# Pairing a minibinder with a strand edge and methionine-rich loops

An exposed strand edge needs backbone hydrogen-bond partners, while the greasy side chains beside it need cover that tolerates nearby charges. This site on the gamma subunit of propionyl-CoA carboxylase poses both problems to a 94-residue minibinder. All structures here are predicted, and every effect is computed at the interface rather than measured.

Target: MVRKFRVVVNGKEYIVEVEEIGNVRKKEPAEKPAKEVSQKTVQEIPKEEPKPVVLEREKSSDQEEKLVKAPMAGIVLKVLVKEGQKVNVGDKLLVFEAMKMENELQSEFSGTVKEILVKEGDNIETGQILMKIV

Starting binder: SNYERRRIRRIRRERFRAFMRFQRLLFRLRRRGARVRIYELDGGAQAQAQAQAQEDDGNPEINRLVPQLIRALVRVVRLYDALEAAEAAAKANQ

The two are predicted to dock like this:
């Protein structure tokens, strides 16, 4: 079974094909994006995103909030921490379903959970802020 | 079937490490201002590859990190599939 993903980084698209173990497909355009890169040469600025708020957050100031963001779209299955709870690097924060699998999201930060923005059953999107740790 | 349980545990550990690497790469890209979105395609979506707001990304760190992110994504997906297969094989032996 071949699973395909579209990875978009700053508007540039990458098509990623993942085959099951040891699969041998024709390798012709295997590494050159001879196929789907769909040619995004970062030239056109048809219209910007209507969401510039992120840019204003650049002045990281005195208290540094660490933002836990969804790495991909999915559904929250469990939230394993509570607001006010202290967590360490590696502690499990929540479980979500993505890629048809349960995924454990673990903290890369130590600190205290300041705010949890999602609950069990919520749909989440790639890049969505799920909780804040200080 | 203790051998199978140990094998499943090993795959879970490798998946965890691969997922953590994937998350770190996402984090590094986002700290550089990169907007990263990942969608699974099932063929019916028409792949509306309509990239939006692209900036002249002269940041070489982003260019260096993207291939690493893609390789990390591939590894994570393969480990998830391998775990599912290993668990299915273990279940079939019950």
């Amino acid at each position: 079974m071949v699973r395909k993903f579209r990875v978009v980084v700053n508007g540039k698209e990458y098509i990623v094909e993942v085959e099951e173990i040891g699969n041998v497909r024709k390798k012709e355009p295997a590494e050159k994006p001879a196929k789907e890169v769909s040619q995004k040469t970062v030239q056109e600025i048809p219209k910007e995103e209507p969401k510039p708020v992120v840019l204003e957050r650049e002045k990281s100031s005195d208290q540094e909030e660490k933002l836990v963001k969804a790495p991909m779209a999915g559904i929250v299955l469990k939230v394993l921490v509570k607001e006010g709870q202290k967590v360490n690097v590696g502690d499990k924060l929540l479980v979500f379903e993505a890629m048809k699998m349960e995924n454990e999201l673990q903290s890369e930060f130590s600190g205290t959970v300041k705010e949890i923005l999602v609950k069990e059953g919520d749909n989440i999107e790639t890049g969505q802020i799920l909780m804040k740790i200080v | 079937s203790n051998y199978e349980r140990r094998r499943i545990r090993r795959i879970r550990r490798e998946r965890f490490r691969a997922f953590m690497r994937f998350q770190r790469l996402l984090f590094r890209l986002r700290r550089r201002g990169a907007r990263v979105r990942i969608y699974e395609l099932d063929g019916g979506a028409q792949a509306q590859a309509q990239a939006q707001a692209q900036e002249d990304d002269g940041n070489p760190e982003i260019n260096r990190l993207v291939p690493q992110l893609i390789r990390a994504l591939v590894r994570v997906v393969r480990l998830y599939d391998a775990l599912e297969a290993a668990e299915a094989a273990a279940k079939a032996n019950q």

The binder's strand pairs with target Lys4, Arg6 and Val8. Its first helix covers target Pro71 and Met72, and its second lies across target Phe5, Tyr14 and Val18. Each round makes replacements in the best design so far, and only improvements carry forward.

## The long loop and the helical faces

Round 1. Computationally, the binder carrying Ala49Tyr binds less favorably than the start. This loop alanine only grazes target Ser38, and the variant cannot be placed reliably, so the contacts offer no explanation.

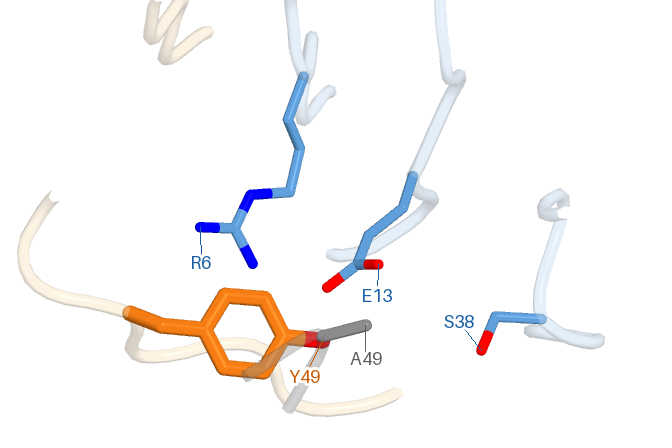
Ala49Tyr on the earlier pose, with the old side chain gray, the new one orange, and target Arg6, Glu13 and Ser38 blue. In every panel, a dashed line is a polar contact in that particular model; the text goes by what most predictions agree on, which may be fewer bonds.

Round 2. With Met20Gln + Gln23Met + Tyr80Gln + Asp81Phe, predicted binding improves, and all four are kept. In the second helix, Asp81 forms a salt bridge with target Arg3 but sits near the like charge of Glu20. In a shifted pose, Phe81 packs against target residues 1–3 and 18–20. Trading repulsion for broad packing plausibly helps, since the other three positions make glancing contact at most, but no replacement is tested alone.

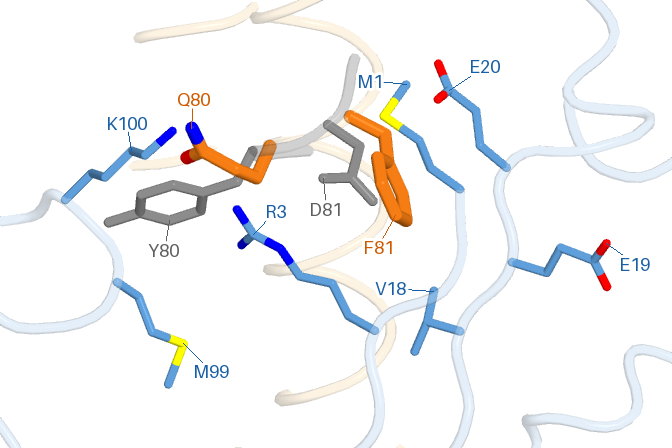
Asp81Phe + Tyr80Gln among target Met1, Arg3, Val18, Glu20 and Met99.

Round 3. For modelled binding, Val77Thr is beneficial and carries forward. Threonine keeps valine's branched shape, adds a hydroxyl and meets the same target residues, Arg3, Phe5 and Val18. The pose shifts and binder Met23 reaches target Met72, but the local contacts do not explain the gain.

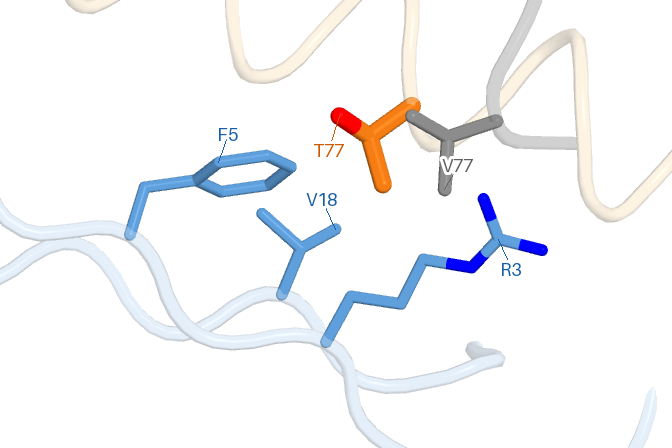
Val77Thr beside target Arg3, Phe5 and Val18.

## The paired strand and its neighbors

Round 4. The binder carrying Phe27Met + Arg32Ala + Arg35Lys + Arg37Ile is predicted to bind far less favorably than the best design so far. Backbone pairing survives, but Ile37 lacks the arginine's packing against target Thr126 and Gly127. Binder residue 27 leaves target Gln106, and binder Arg30 loses contacts with target Lys69 and Glu108. Any of these losses could contribute.

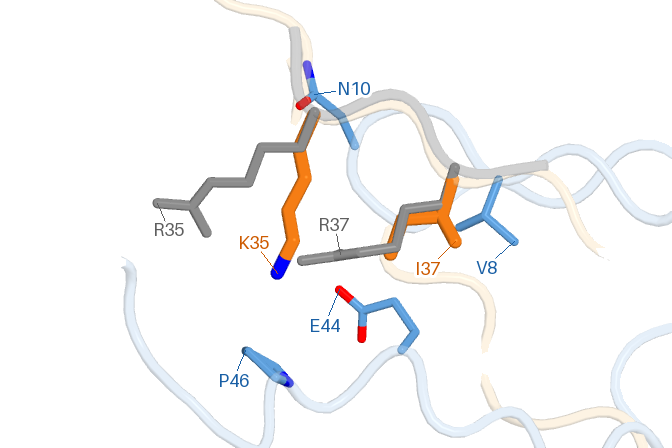
Arg37Ile + Arg35Lys near target Val8 and Asn10.

Round 5. With Gly33His + Ile38Trp + Tyr39Gln + Glu40Phe, computed binding worsens sharply. In the binder's strand, Ile38 fits against target Val7 and Met72, and Tyr39 against target Arg6, Val8 and Thr126. Tryptophan may be too bulky here, though the variant has no dependable pose to show it.

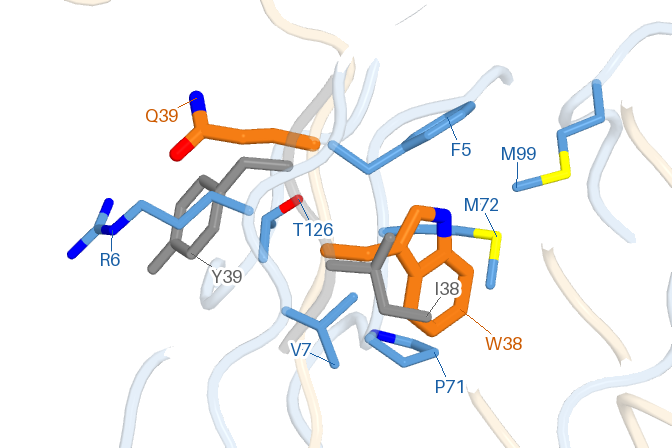
Ile38Trp + Tyr39Gln on the earlier pose, with target Arg6, Val7, Met72 and Thr126.

Round 6. Phe22Val + Leu26Met + Arg31Gly + Leu41Phe is strongly detrimental to predicted binding. Phe41 retains the leucine's strand contacts, and Met26 still covers target Pro71. The likelier cost is shrinking two first-helix side chains: Val22 no longer reaches target Met72 and Met99, and Gly31 gives up target Val89.

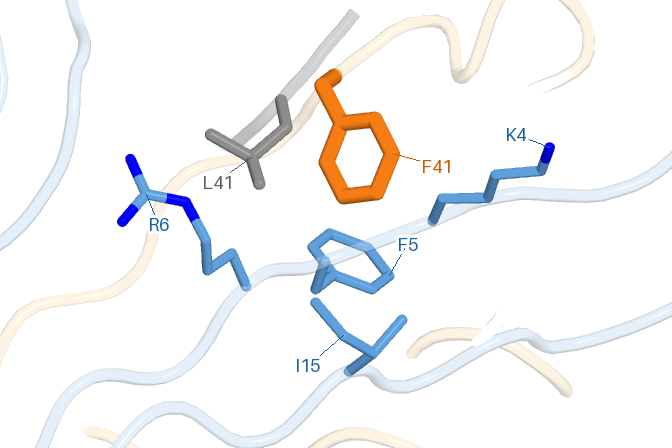
Leu41Phe beside target Lys4, Phe5 and Arg6.

Round 7. Computationally, Arg30Ala + Glu40Ile compares very unfavorably with the best design so far. Ile40 keeps target Phe5 and adds Met99. Alanine, however, removes binder Arg30's hydrogen bond to the target Lys69 backbone and its salt bridge with Glu108, which probably outweighs the added packing.

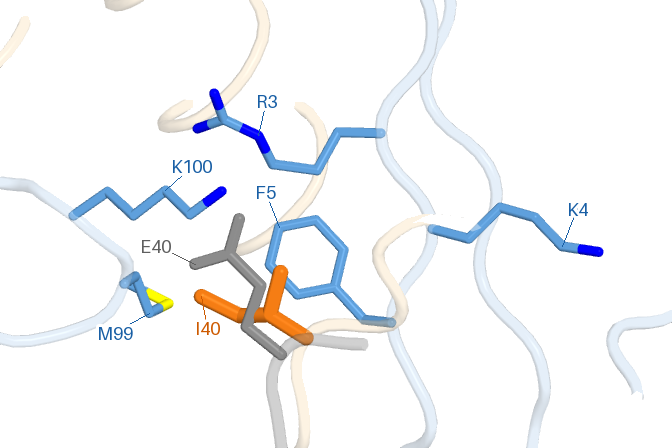
Glu40Ile near target Phe5 and Met99.

## The first helix and the target's loops

Round 8. With Arg15Tyr + Phe19His + Ala53Leu + Leu73Trp, expected binding worsens greatly. Beforehand, binder Phe19 covers target Met99, Met101 and Asn103, while binder Leu73 meets target Phe5 and Met99. Added polarity or bulk could disturb this patch, but the variant's placement is too uncertain to tell.

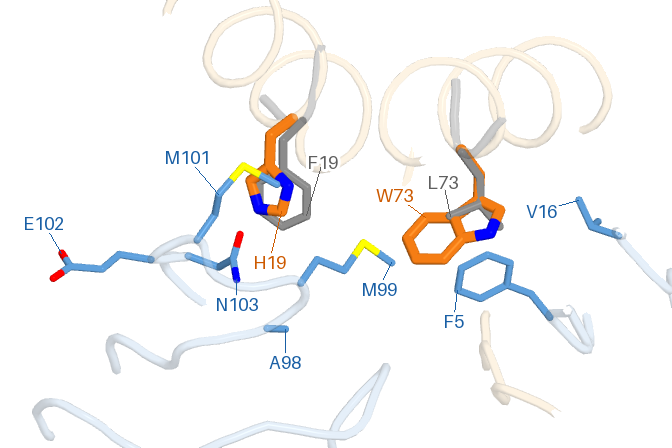
Phe19His + Leu73Trp on the earlier pose, with target Phe5, Met99, Met101 and Asn103.

Round 9. On its own, Phe27Met is highly detrimental to modelled binding. The ring rests on target Gln106, whereas methionine goes to target Pro71. The pose shifts, and binder Arg30 loses both its hydrogen bond and its salt bridge. The rigid ring apparently helps position the helix, and its removal could suffice to explain round 4.

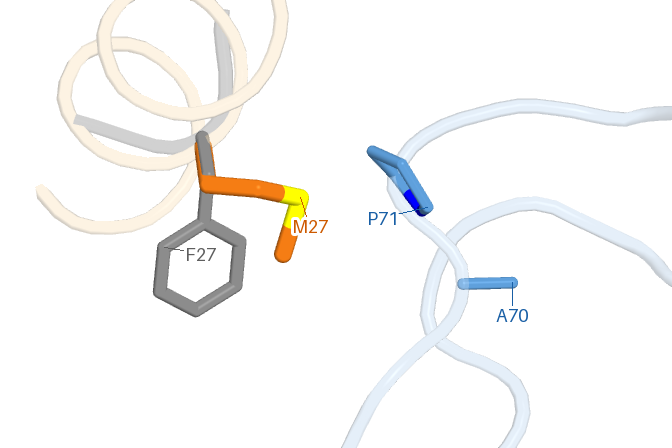
Phe27Met near target Ala70 and Pro71.

Round 10. The binder carrying Arg15Leu is predicted to bind comparably to the best design so far, and is not kept. Both side chains lie against target Met101, suggesting that this contact depends on their hydrocarbon portions more than on charge.

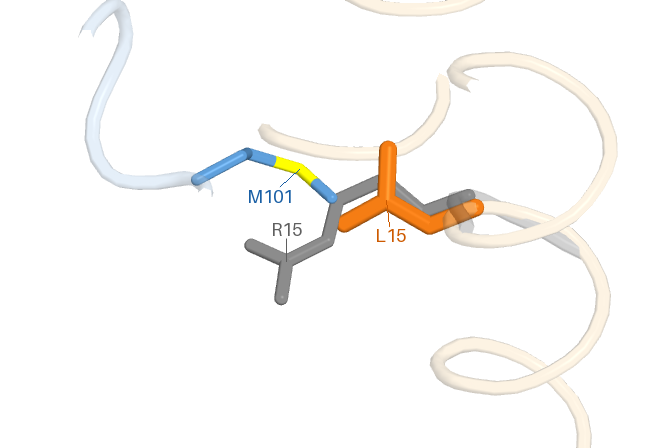
Arg15Leu beside target Met101.

Round 11. With Phe16Ile + Arg32His + Arg35Asp + Asp56Glu, computed binding worsens markedly. In the binder's loop, Asp35 preserves the backbone bonds to target Asn10. As the pose shifts, though, binder Arg30 loses its bond to target Lys69 and binder Arg31 leaves target Val89. No single replacement can be blamed.

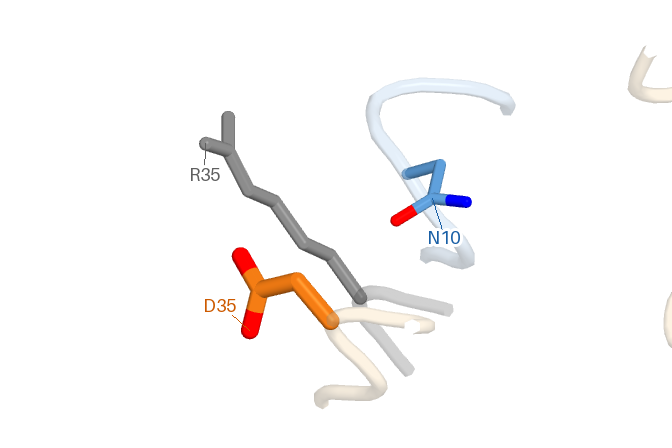
Arg35Asp beside target Asn10.

Round 12. Phe22Ala + Ile70His is very detrimental to predicted binding. Alanine cannot reach target Met72 and Met99 as the ring does, and second-helix residue 70 trades target Tyr14 for Phe5. The binder's strand also loses packing against target Val7 and Val9. Like round 6, this suggests a need for bulk at position 22, without isolating it.

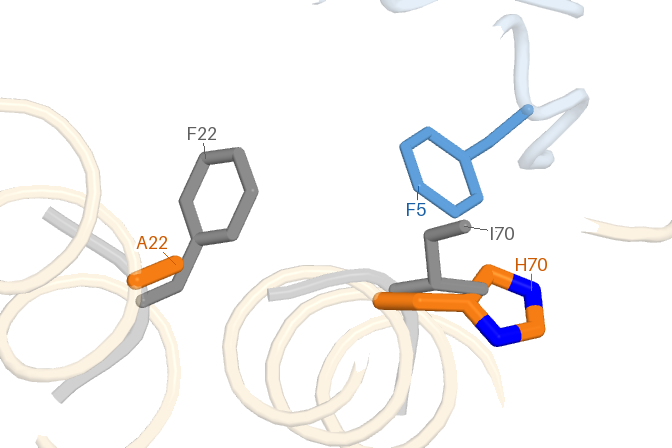
Ile70His + Phe22Ala with target Phe5.

Round 13. Computationally, the Arg30Glu binder binds far less favorably than the best design so far. Glutamate cannot donate a hydrogen bond to the target Lys69 backbone, and it turns the salt bridge with target Glu108 into a meeting of like charges. With no other contacts changing, this is the clearest evidence for arginine here.

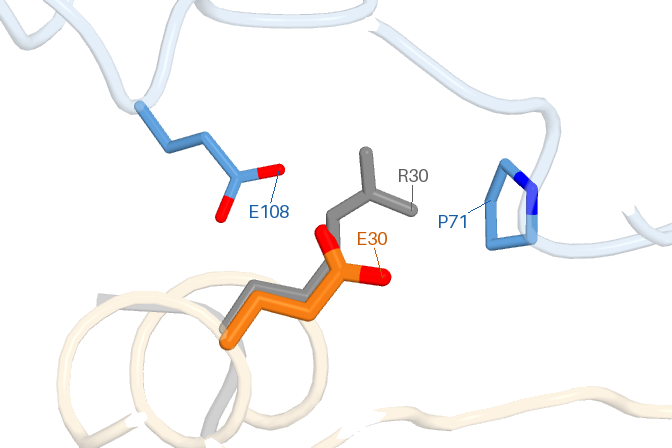
Arg30Glu near target Pro71 and Glu108.

Round 14. With Phe19Met + Phe27Met, modelled binding worsens steeply. Met19 keeps target Met101 and Asn103 but loses Met99, while residue 27 moves from target Gln106 to Glu108. Binder Arg30 switches its hydrogen bond from target Lys69 to Pro71. Given round 9, Phe27Met is the likelier cause.

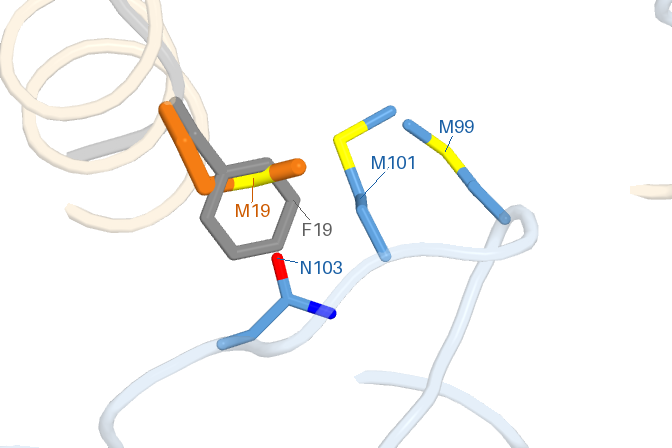
Phe19Met near target Met99, Met101 and Asn103.

## The rim and the methionine patch

Round 15. Ala85Arg is neutral for predicted binding and is set aside. Late in the second helix, alanine makes no lasting contact, whereas arginine forms a salt bridge with target Glu20. The cost of shedding water and ordering a long side chain may cancel that attraction.

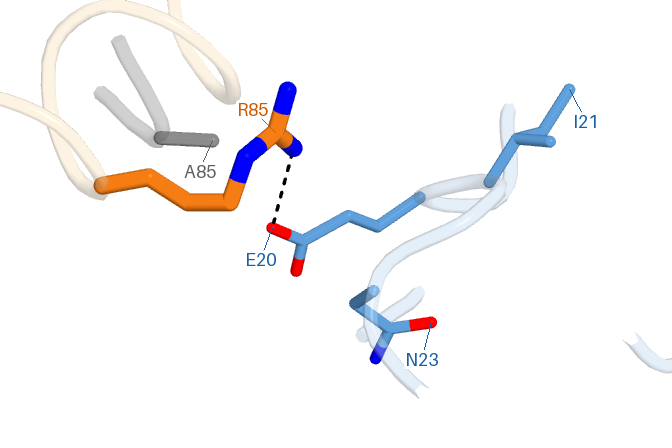
Ala85Arg near target Glu20, Ile21 and Asn23.

Round 16. The binder carrying Phe19Met + Ala53Gly is predicted to bind more favorably than the best design so far, and replaces it. Flexible Met19 retains the ring's contacts with target Met99, Met101 and Asn103. Loop residue 53 brushes target Glu13 instead of Gly11, binder Asp57 gains a hydrogen bond to target Asn10, and binder Phe27 reaches target Val89. Either a better methionine fit or a freer loop could be responsible.

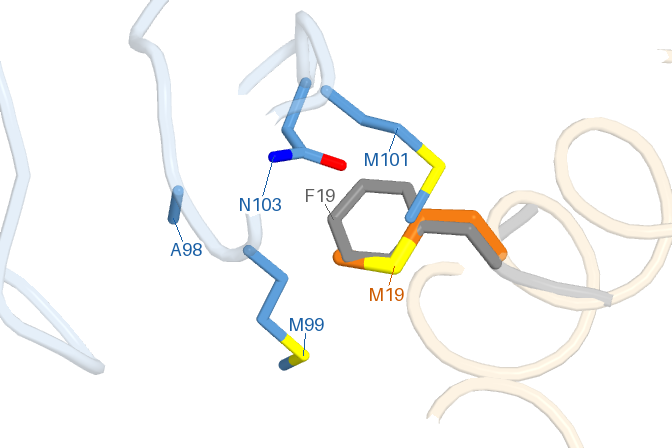
Phe19Met among target Ala98, Met99, Met101 and Asn103.

## The whole interface

The overall best design carries Phe19Met + Met20Gln + Gln23Met + Ala53Gly + Val77Thr + Tyr80Gln + Asp81Phe. Its interface is confidently modelled, and its predicted binding is far better than the start's.

Final binder: SNYERRRIRRIRRERFRAMQRFMRLLFRLRRRGARVRIYELDGGAQAQAQAQGQEDDGNPEINRLVPQLIRALVRVTRLQFALEAAEAAAKANQ

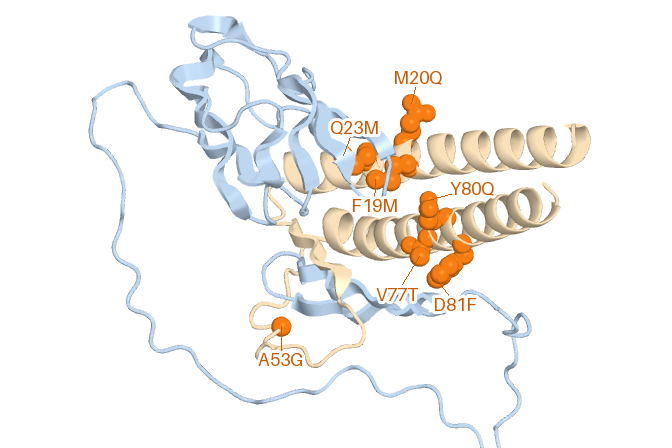
The final complex, with the target pale blue, the binder pale orange and the changed side chains as orange spheres.

The predictions favor a binder whose residues 35–41 pair with the target's strand edge, with Ile38 and Tyr39 packed alongside. On the first helix, single replacements support an aromatic ring at 27 and an arginine at 30 that links the target's Lys69 backbone to Glu108. On the second, they favor threonine over valine at 77.

Combined replacements point less firmly to phenylalanine at binder positions 22 and 81, methionine or phenylalanine at 19, and aliphatic side chains at 70 and 73. Positions 15 and 85 tolerate the alternatives tried. The predictions argue against placing acids beside target Glu108 and possibly Glu20, shrinking the side chain that covers target Met72 and Met99, or making changes that pull binder Arg30 from its partners.